The target is a DUF4189 domain-containing protein.

Target sequence: MKTTVFLAVWLAASMGSAGAAAQTRCPSGVQAGGAQCLPDDEAAAPPRPTGEWVKTWGAMVSSNAGRGAWTSSGKTTEEAAREDALGKCRATGVRDCVVDMAYFNQCAAVAGANGGKAGSIDTGKDESVASQRAVESCEKKAGSKCSVLFVECSRPLFVKY

Starting binder sequence: GPVSSAAEFNRMSAFFQEGVRAFERERRRFGADSPEGRRRRAELLRRFVPEFRRRFRGASPGALEFIIRRLAEAAA

Structure prediction before any mutation:
Amino acid sequence: MKTTVFLAVWLAASMGSAGAAAQTRCPSGVQAGGAQCLPDDEAAAPPRPTGEWVKTWGAMVSSNAGRGAWTSSGKTTEEAAREDALGKCRATGVRDCVVDMAYFNQCAAVAGANGGKAGSIDTGKDESVASQRAVESCEKKAGSKCSVLFVECSRPLFVKY
Amino acid sequence: GPVSSAAEFNRMSAFFQEGVRAFERERRRFGADSPEGRRRRAELLRRFVPEFRRRFRGASPGALEFIIRRLAEAAA
Repeated sequence: MKTTVFLAVWLAASMGSAGAAAQTRCPSGVQAGGAQCLPDDEAAAPPRPTGEWVKTWGAMVSSNAGRGAWTSSGKTTEEAAREDALGKCRATGVRDCVVDMAYFNQCAAVAGANGGKAGSIDTGKDESVASQRAVESCEKKAGSKCSVLFVECSRPLFVKY
Repeated sequence: GPVSSAAEFNRMSAFFQEGVRAFERERRRFGADSPEGRRRRAELLRRFVPEFRRRFRGASPGALEFIIRRLAEAAA
């Protein structure tokens, strides 16, 4: 019995920078205090943040003996995600648990061929993109129809100050 | 819905492993290649499949059939 799970290397996405405050300058000949030239003391400072976004990690574990797959999500560290999925796998008595991937701030989907012999894992920004990529990869490998087996997301968590 | 949650998939995988262990016990008792051993593992499969379908009625049909086919392979 064989389960084929392919490892994929994922690149982290960077968060965009906060926007700079706009500056207003009085052009030559423009009256100070008029609508076109106001002091910058009330120029919109960026809103003060009320919290921050933190990464959350997920992981996927499988058995090379084809015993199945185990997952985690919503963990605050990569190691916590890896250990949670490994723990679930080991609790079933499987002896050859392997971490196939860890990911953050995205979704992971597993697809399998309807004949039961091939599978694919892929990620994406949401369930739909991850699922579509996983099915496409699976169908290319299998040469037949594949179905999504599951999707799990590990999304950024907003933590208030 | 049509896509299983990760937690449900983990529960399905754990049940699959129970089936595999049961087939392995039968192989130790009656031999992997004996006609009696094959009949006994087929009987276990007939018992596992309905229970699997009942326990995981909410799982996607693709996930259910994928796991059931892997159980059948493990019984052979």

Every structure, and every rise or fall in binding described here, is a computational estimate rather than a measurement.

Q: Compared with the starting binder, does the design with alanine in place of Gly62 have improved binding?

A: Yes, predicted binding improves. Gly62, in helix 3, only grazes the target's Ser147 and Leu149, and alanine adds a light touch on Val148. The binder's Gln17 also gains contact with target Trp70. Alanine's greater preference for helices may contribute. This design becomes the parent sequence, on which further replacements are made.

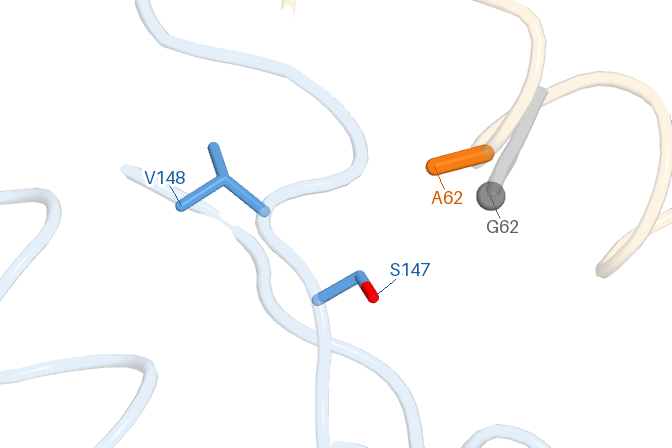
Alanine (orange) in place of Gly62 (gray), with target Ser147 and Val148 (blue). In every panel, a dashed line is a polar contact in that particular model; the text goes by what most predictions agree on, which may be fewer bonds.

Q: With threonine in place of Ser4, how well does this binder bind?

A: Probably better than before. This loop position gives up faint contacts with target Leu149, Phe150 and Val151, so the benefit may be indirect. The binder's Val3 gains a backbone hydrogen bond to target Leu149, while Pro2 and Asn10 settle against target Val148 and Lys88, respectively. Thr4 is kept.

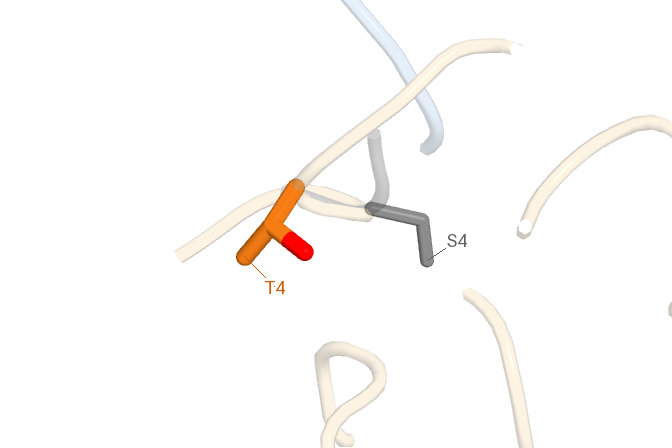
Threonine in place of Ser4, with the old binder overlaid on the new pose.

Q: How does tryptophan in place of Pro2 look for binding?

A: Poor; predicted binding deteriorates. In the binder's loop, proline rests against target Val148 and Val151, whereas tryptophan finds no lasting contact. The backbone bond from Val3 to target Leu149 also goes, suggesting that proline's rigidity helps align this stretch. Pro2 stays.

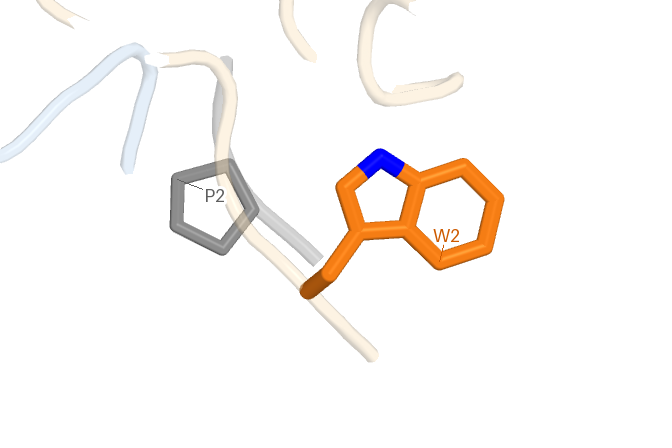
Tryptophan in place of Pro2, with the old binder overlaid on the new pose.

Q: What is the predicted outcome of serine in place of Ala6 for complex formation?

A: Complex formation is predicted to be favoured. Alanine, in helix 1, hydrogen-bonds to target Glu152 through its backbone. Serine bonds to both Glu152 and Thr71 of the target and nestles against the latter. A small hydroxyl-bearing side chain seems to suit these polar strand residues. Ser6 joins the parent sequence.

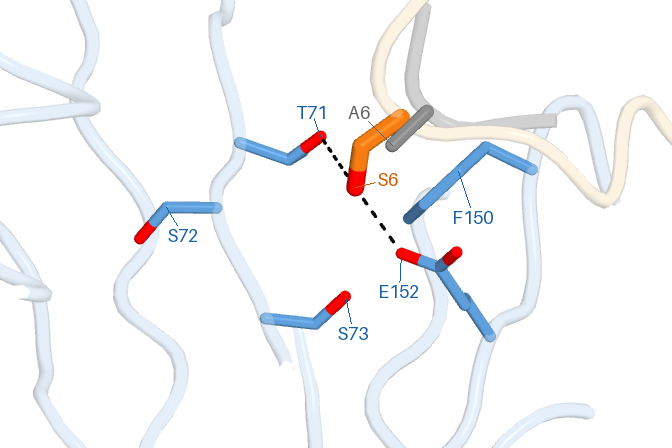
Serine in place of Ala6, with target Thr71, Ser72, Ser73, Phe150 and Glu152.

Q: What impact does leucine in place of Phe16 have on binding strength?

A: Computed binding strength decreases sharply. Phenylalanine, in helix 1, skims the target's Gly66 and Arg67, while leucine sits more firmly against Arg67. Elsewhere, the binder's Pro2 loses its contacts with target Val148, Leu149 and Phe150. The local contacts do not explain the drop, and the parent sequence stands.

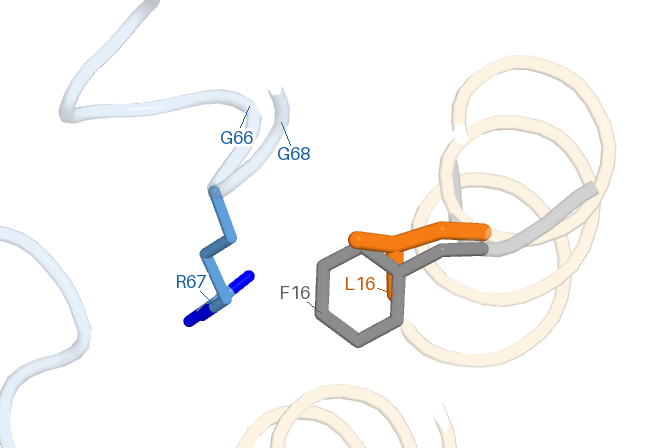
Leucine in place of Phe16, with target Gly66, Arg67 and Gly68.

Q: Does leucine in place of Ala62 improve binding, or is it a liability?

A: It is predicted to be a liability. Alanine lightly touches target Ser147 and Leu149, whereas leucine presses on Ser147. A large hydrophobic group may be a poor partner for that small polar residue. Ala62 is retained.

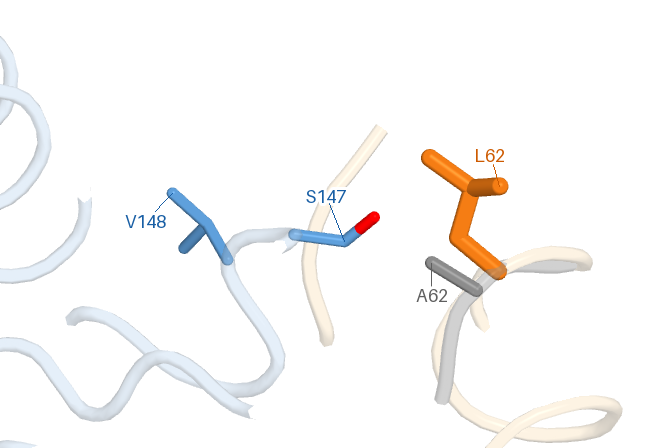
Leucine in place of Ala62, with target Ser147 and Val148.

Q: Compared with the parent sequence, does the design with aspartate in place of Val3 have improved binding?

A: No, modelled binding declines. Valine pairs its backbone with target Leu149 and Val151 and lies against Phe150. Aspartate holds none of these contacts, and neighbouring Pro2 disengages too. A charge probably fits badly beside this hydrophobic strand. Val3 stays.

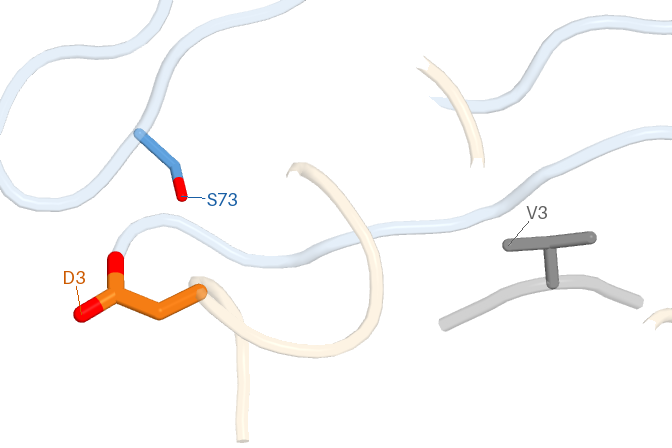
Aspartate in place of Val3, with target Ser73 and the old binder overlaid on the new pose.

Q: With threonine in place of Asn10, how well does this binder bind?

A: Probably much less well than before. From helix 1, asparagine hydrogen-bonds to the backbone of target Thr71 and leans on Trp70 and Lys88. Threonine merely brushes target Ala69, Trp70 and Thr71, and the binder's Pro2 contacts go. The shorter, branched side chain apparently cannot reach far enough to make the bond. Asn10 remains.

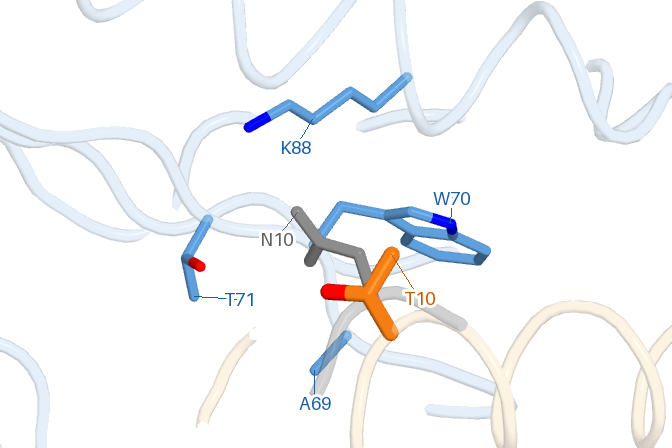
Threonine in place of Asn10, with target Ala69, Trp70, Thr71 and Lys88.

Q: How does leucine in place of Ala14 look for binding?

A: Very poor; predicted binding deteriorates greatly. Alanine, in helix 1, is just within reach of target Trp70 and Thr92. Leucine makes fuller contact with Thr92, but the binder's Pro2 again lets go. Hydrophobic bulk here may shift how the binder sits. The replacement is dropped.

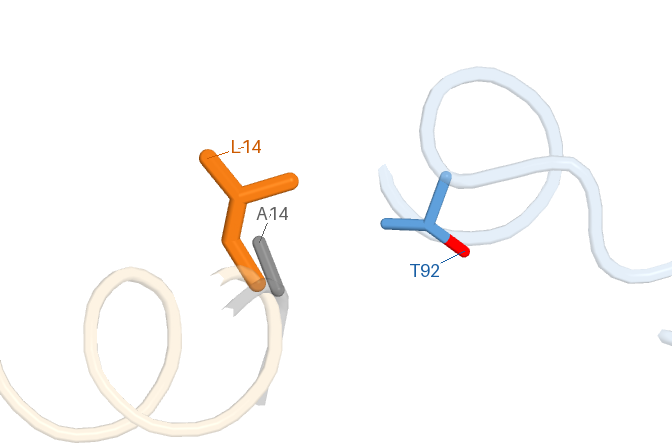
Leucine in place of Ala14, with target Thr92.

Q: What is the predicted outcome for complex formation of alanine in place of Ser6, together with aspartate in place of Ala14?

A: Complex formation is predicted to be strongly disfavoured. Ala6 touches target Phe150 and Glu152 but lacks serine's hydrogen bonds to Thr71 and Glu152. Asp14 gains a hydrogen bond to target Trp70 and rests on Thr92, while the binder's Pro2 contacts disappear. Losing the hydroxyl may outweigh the new bond, though this design cannot separate the two replacements. The parent sequence is unchanged.

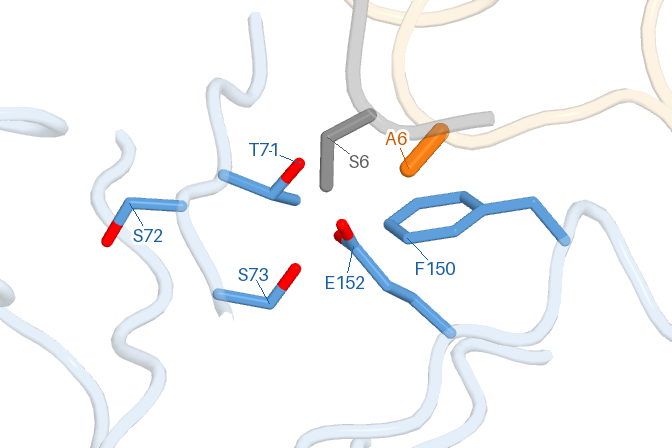
Alanine in place of Ser6, with target Thr71, Ser72, Ser73, Phe150 and Glu152.

Q: What impact does methionine in place of Ser13 have on binding strength?

A: Binding strength is expected to decrease. Serine, in helix 1, lies against target Trp70 and hydrogen-bonds to the backbone of Ala69. Methionine contacts target Gly68 and Trp70 but forfeits that bond, which the added packing seemingly cannot repay. Ser13 is kept.

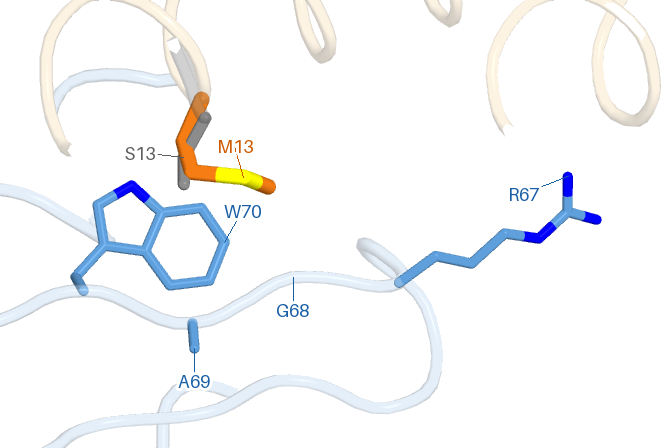
Methionine in place of Ser13, with target Arg67, Gly68, Ala69 and Trp70.

Q: Does glutamate in place of Arg70 improve binding, or is it a liability?

A: It is a serious predicted liability. Despite their like charges, the binder's Arg70, in helix 3, hydrogen-bonds to the backbone of target Arg67, and it lies against both that residue and target Gly116. Glutamate scarcely reaches Arg67, and the binder's Pro2 contacts are lost. Arginine's length and hydrogen-bond donors appear to outweigh the repulsion, and it stays.

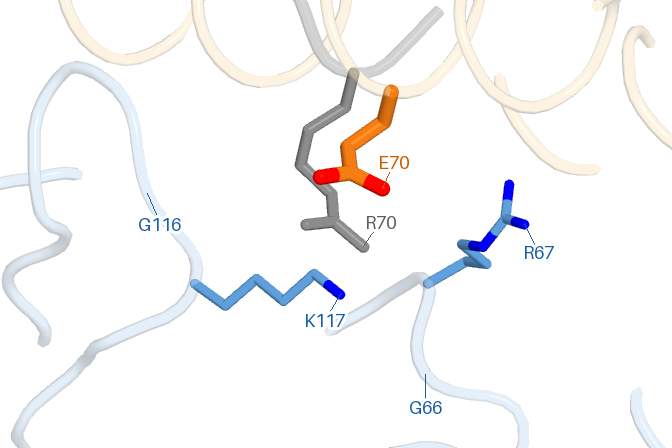
Glutamate in place of Arg70, with target Gly66, Arg67, Gly116 and Lys117.

Q: Compared with the parent sequence, does the design with aspartate in place of Arg70 have improved binding?

A: No, predicted binding declines steeply. Aspartate forms a salt bridge with target Arg67, but arginine's backbone bond and packing vanish, as do the binder's Pro2 contacts. Pairing opposite charges seems no substitute for spanning two target loops. Arg70 remains.

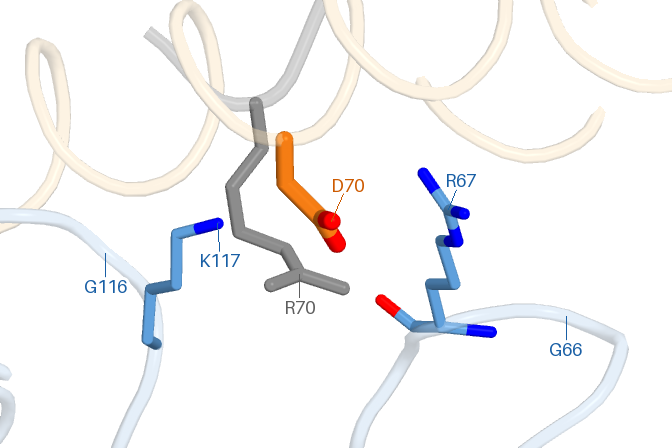
Aspartate in place of Arg70, with target Gly66, Arg67, Gly116 and Lys117.

Q: With aspartate in place of Ala14 and leucine in place of Phe16, how well does this binder bind?

A: Probably better than before. Two marginal contacts become firmer: Asp14 hydrogen-bonds to target Trp70 and rests on Thr92, and Leu16 lies against target Arg67. The binder's Ser6 and Phe9 also gain packing. Its Pro2 contacts go here too, so that loss alone cannot explain the earlier declines.

Leu16 alone fares much worse on the same parent sequence, so Asp14 helps in this setting, plausibly by accepting a bond from the tryptophan's ring NH. Yet Asp14 paired with Ala6 fares badly, so its presence does not guarantee a gain. Both replacements enter the parent sequence.

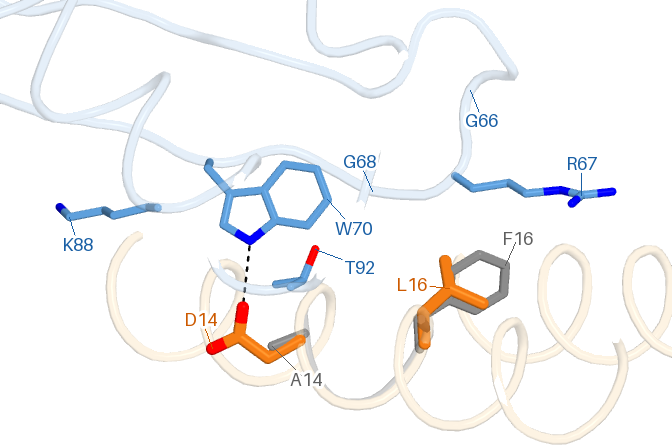
Aspartate in place of Ala14 and leucine in place of Phe16, with target Gly66, Arg67, Gly68, Trp70, Lys88 and Thr92.

Q: How do methionine in place of Ser6 and tryptophan in place of Leu16 look for binding?

A: Very poor; predicted binding deteriorates greatly. The binder cannot be placed reliably on the target, so its new contacts are unknown. Methionine lacks the hydroxyl that bonds to target Glu152, and tryptophan might crowd target Arg67, but neither can be singled out. Neither is kept.

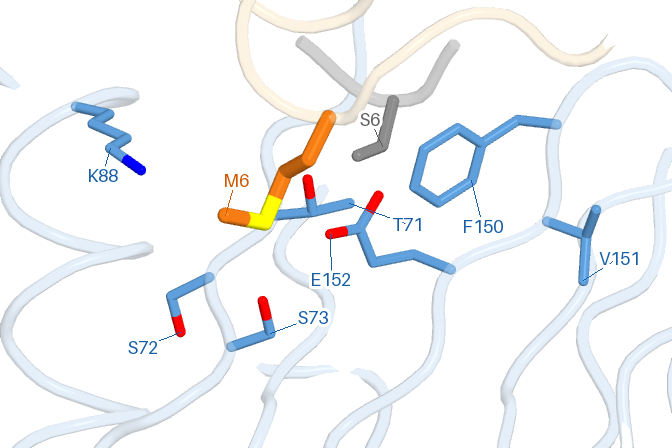
Methionine in place of Ser6, with target residues including Thr71, Phe150 and Glu152.

Q: What is the predicted outcome of valine in place of Phe9 for complex formation?

A: Complex formation is predicted to be strongly disfavoured. From helix 1, phenylalanine covers target Ala69, Leu149 and Phe150, while valine reaches only Phe150. The binder's Ser6 also loses contact with Phe150, and its Asn10 loses a hydrogen bond to target Thr71. The large ring probably fills this hydrophobic patch and steadies its neighbours. Phe9 stays.

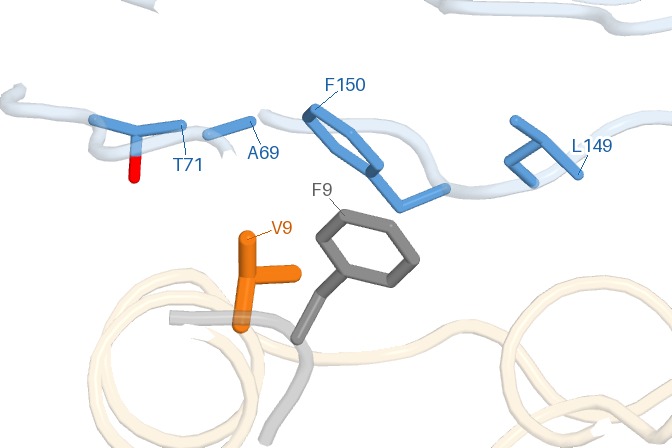
Valine in place of Phe9, with target Ala69, Thr71, Leu149 and Phe150.

The best design overall carries Thr4, Ser6, Asp14, Leu16 and Ala62. It is predicted to bind far better than the starting binder, with a confidently modelled interface.

Final sequence: GPVTSSAEFNRMSDFLQEGVRAFERERRRFGADSPEGRRRRAELLRRFVPEFRRRFRGASPAALEFIIRRLAEAAA

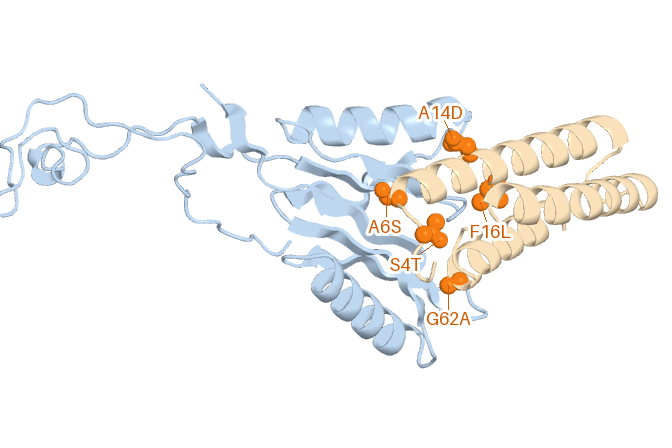
The final complex, with the target pale blue, the binder pale orange and side chains that differ from the start as orange spheres.

The predictions favour a binder whose helix 1 carries most of the interface, combining a large aromatic ring at Phe9 with well-placed polar groups. Ser6 bonds to target Glu152, Asn10 to target Thr71, and Ser13 to the backbone of target Ala69. Asp14, bonding to target Trp70, is favoured together with Leu16. The binder's Gln17, Arg21, Phe66 and Arg69 also make contacts, though no replacement tests them.

In helix 3, the predictions favour a small alanine at position 62 and a long, hydrogen-bond-donating arginine at 70. In the opening loop they favour Pro2, Val3 and Thr4, although these are not among the final design's main contacts. They argue against acidic residues at binder positions 3 and 70, bulky hydrophobic replacements at 2, 13, 14 and 62, enlarging 6 and 16 together, and short, branched side chains at 9 and 10.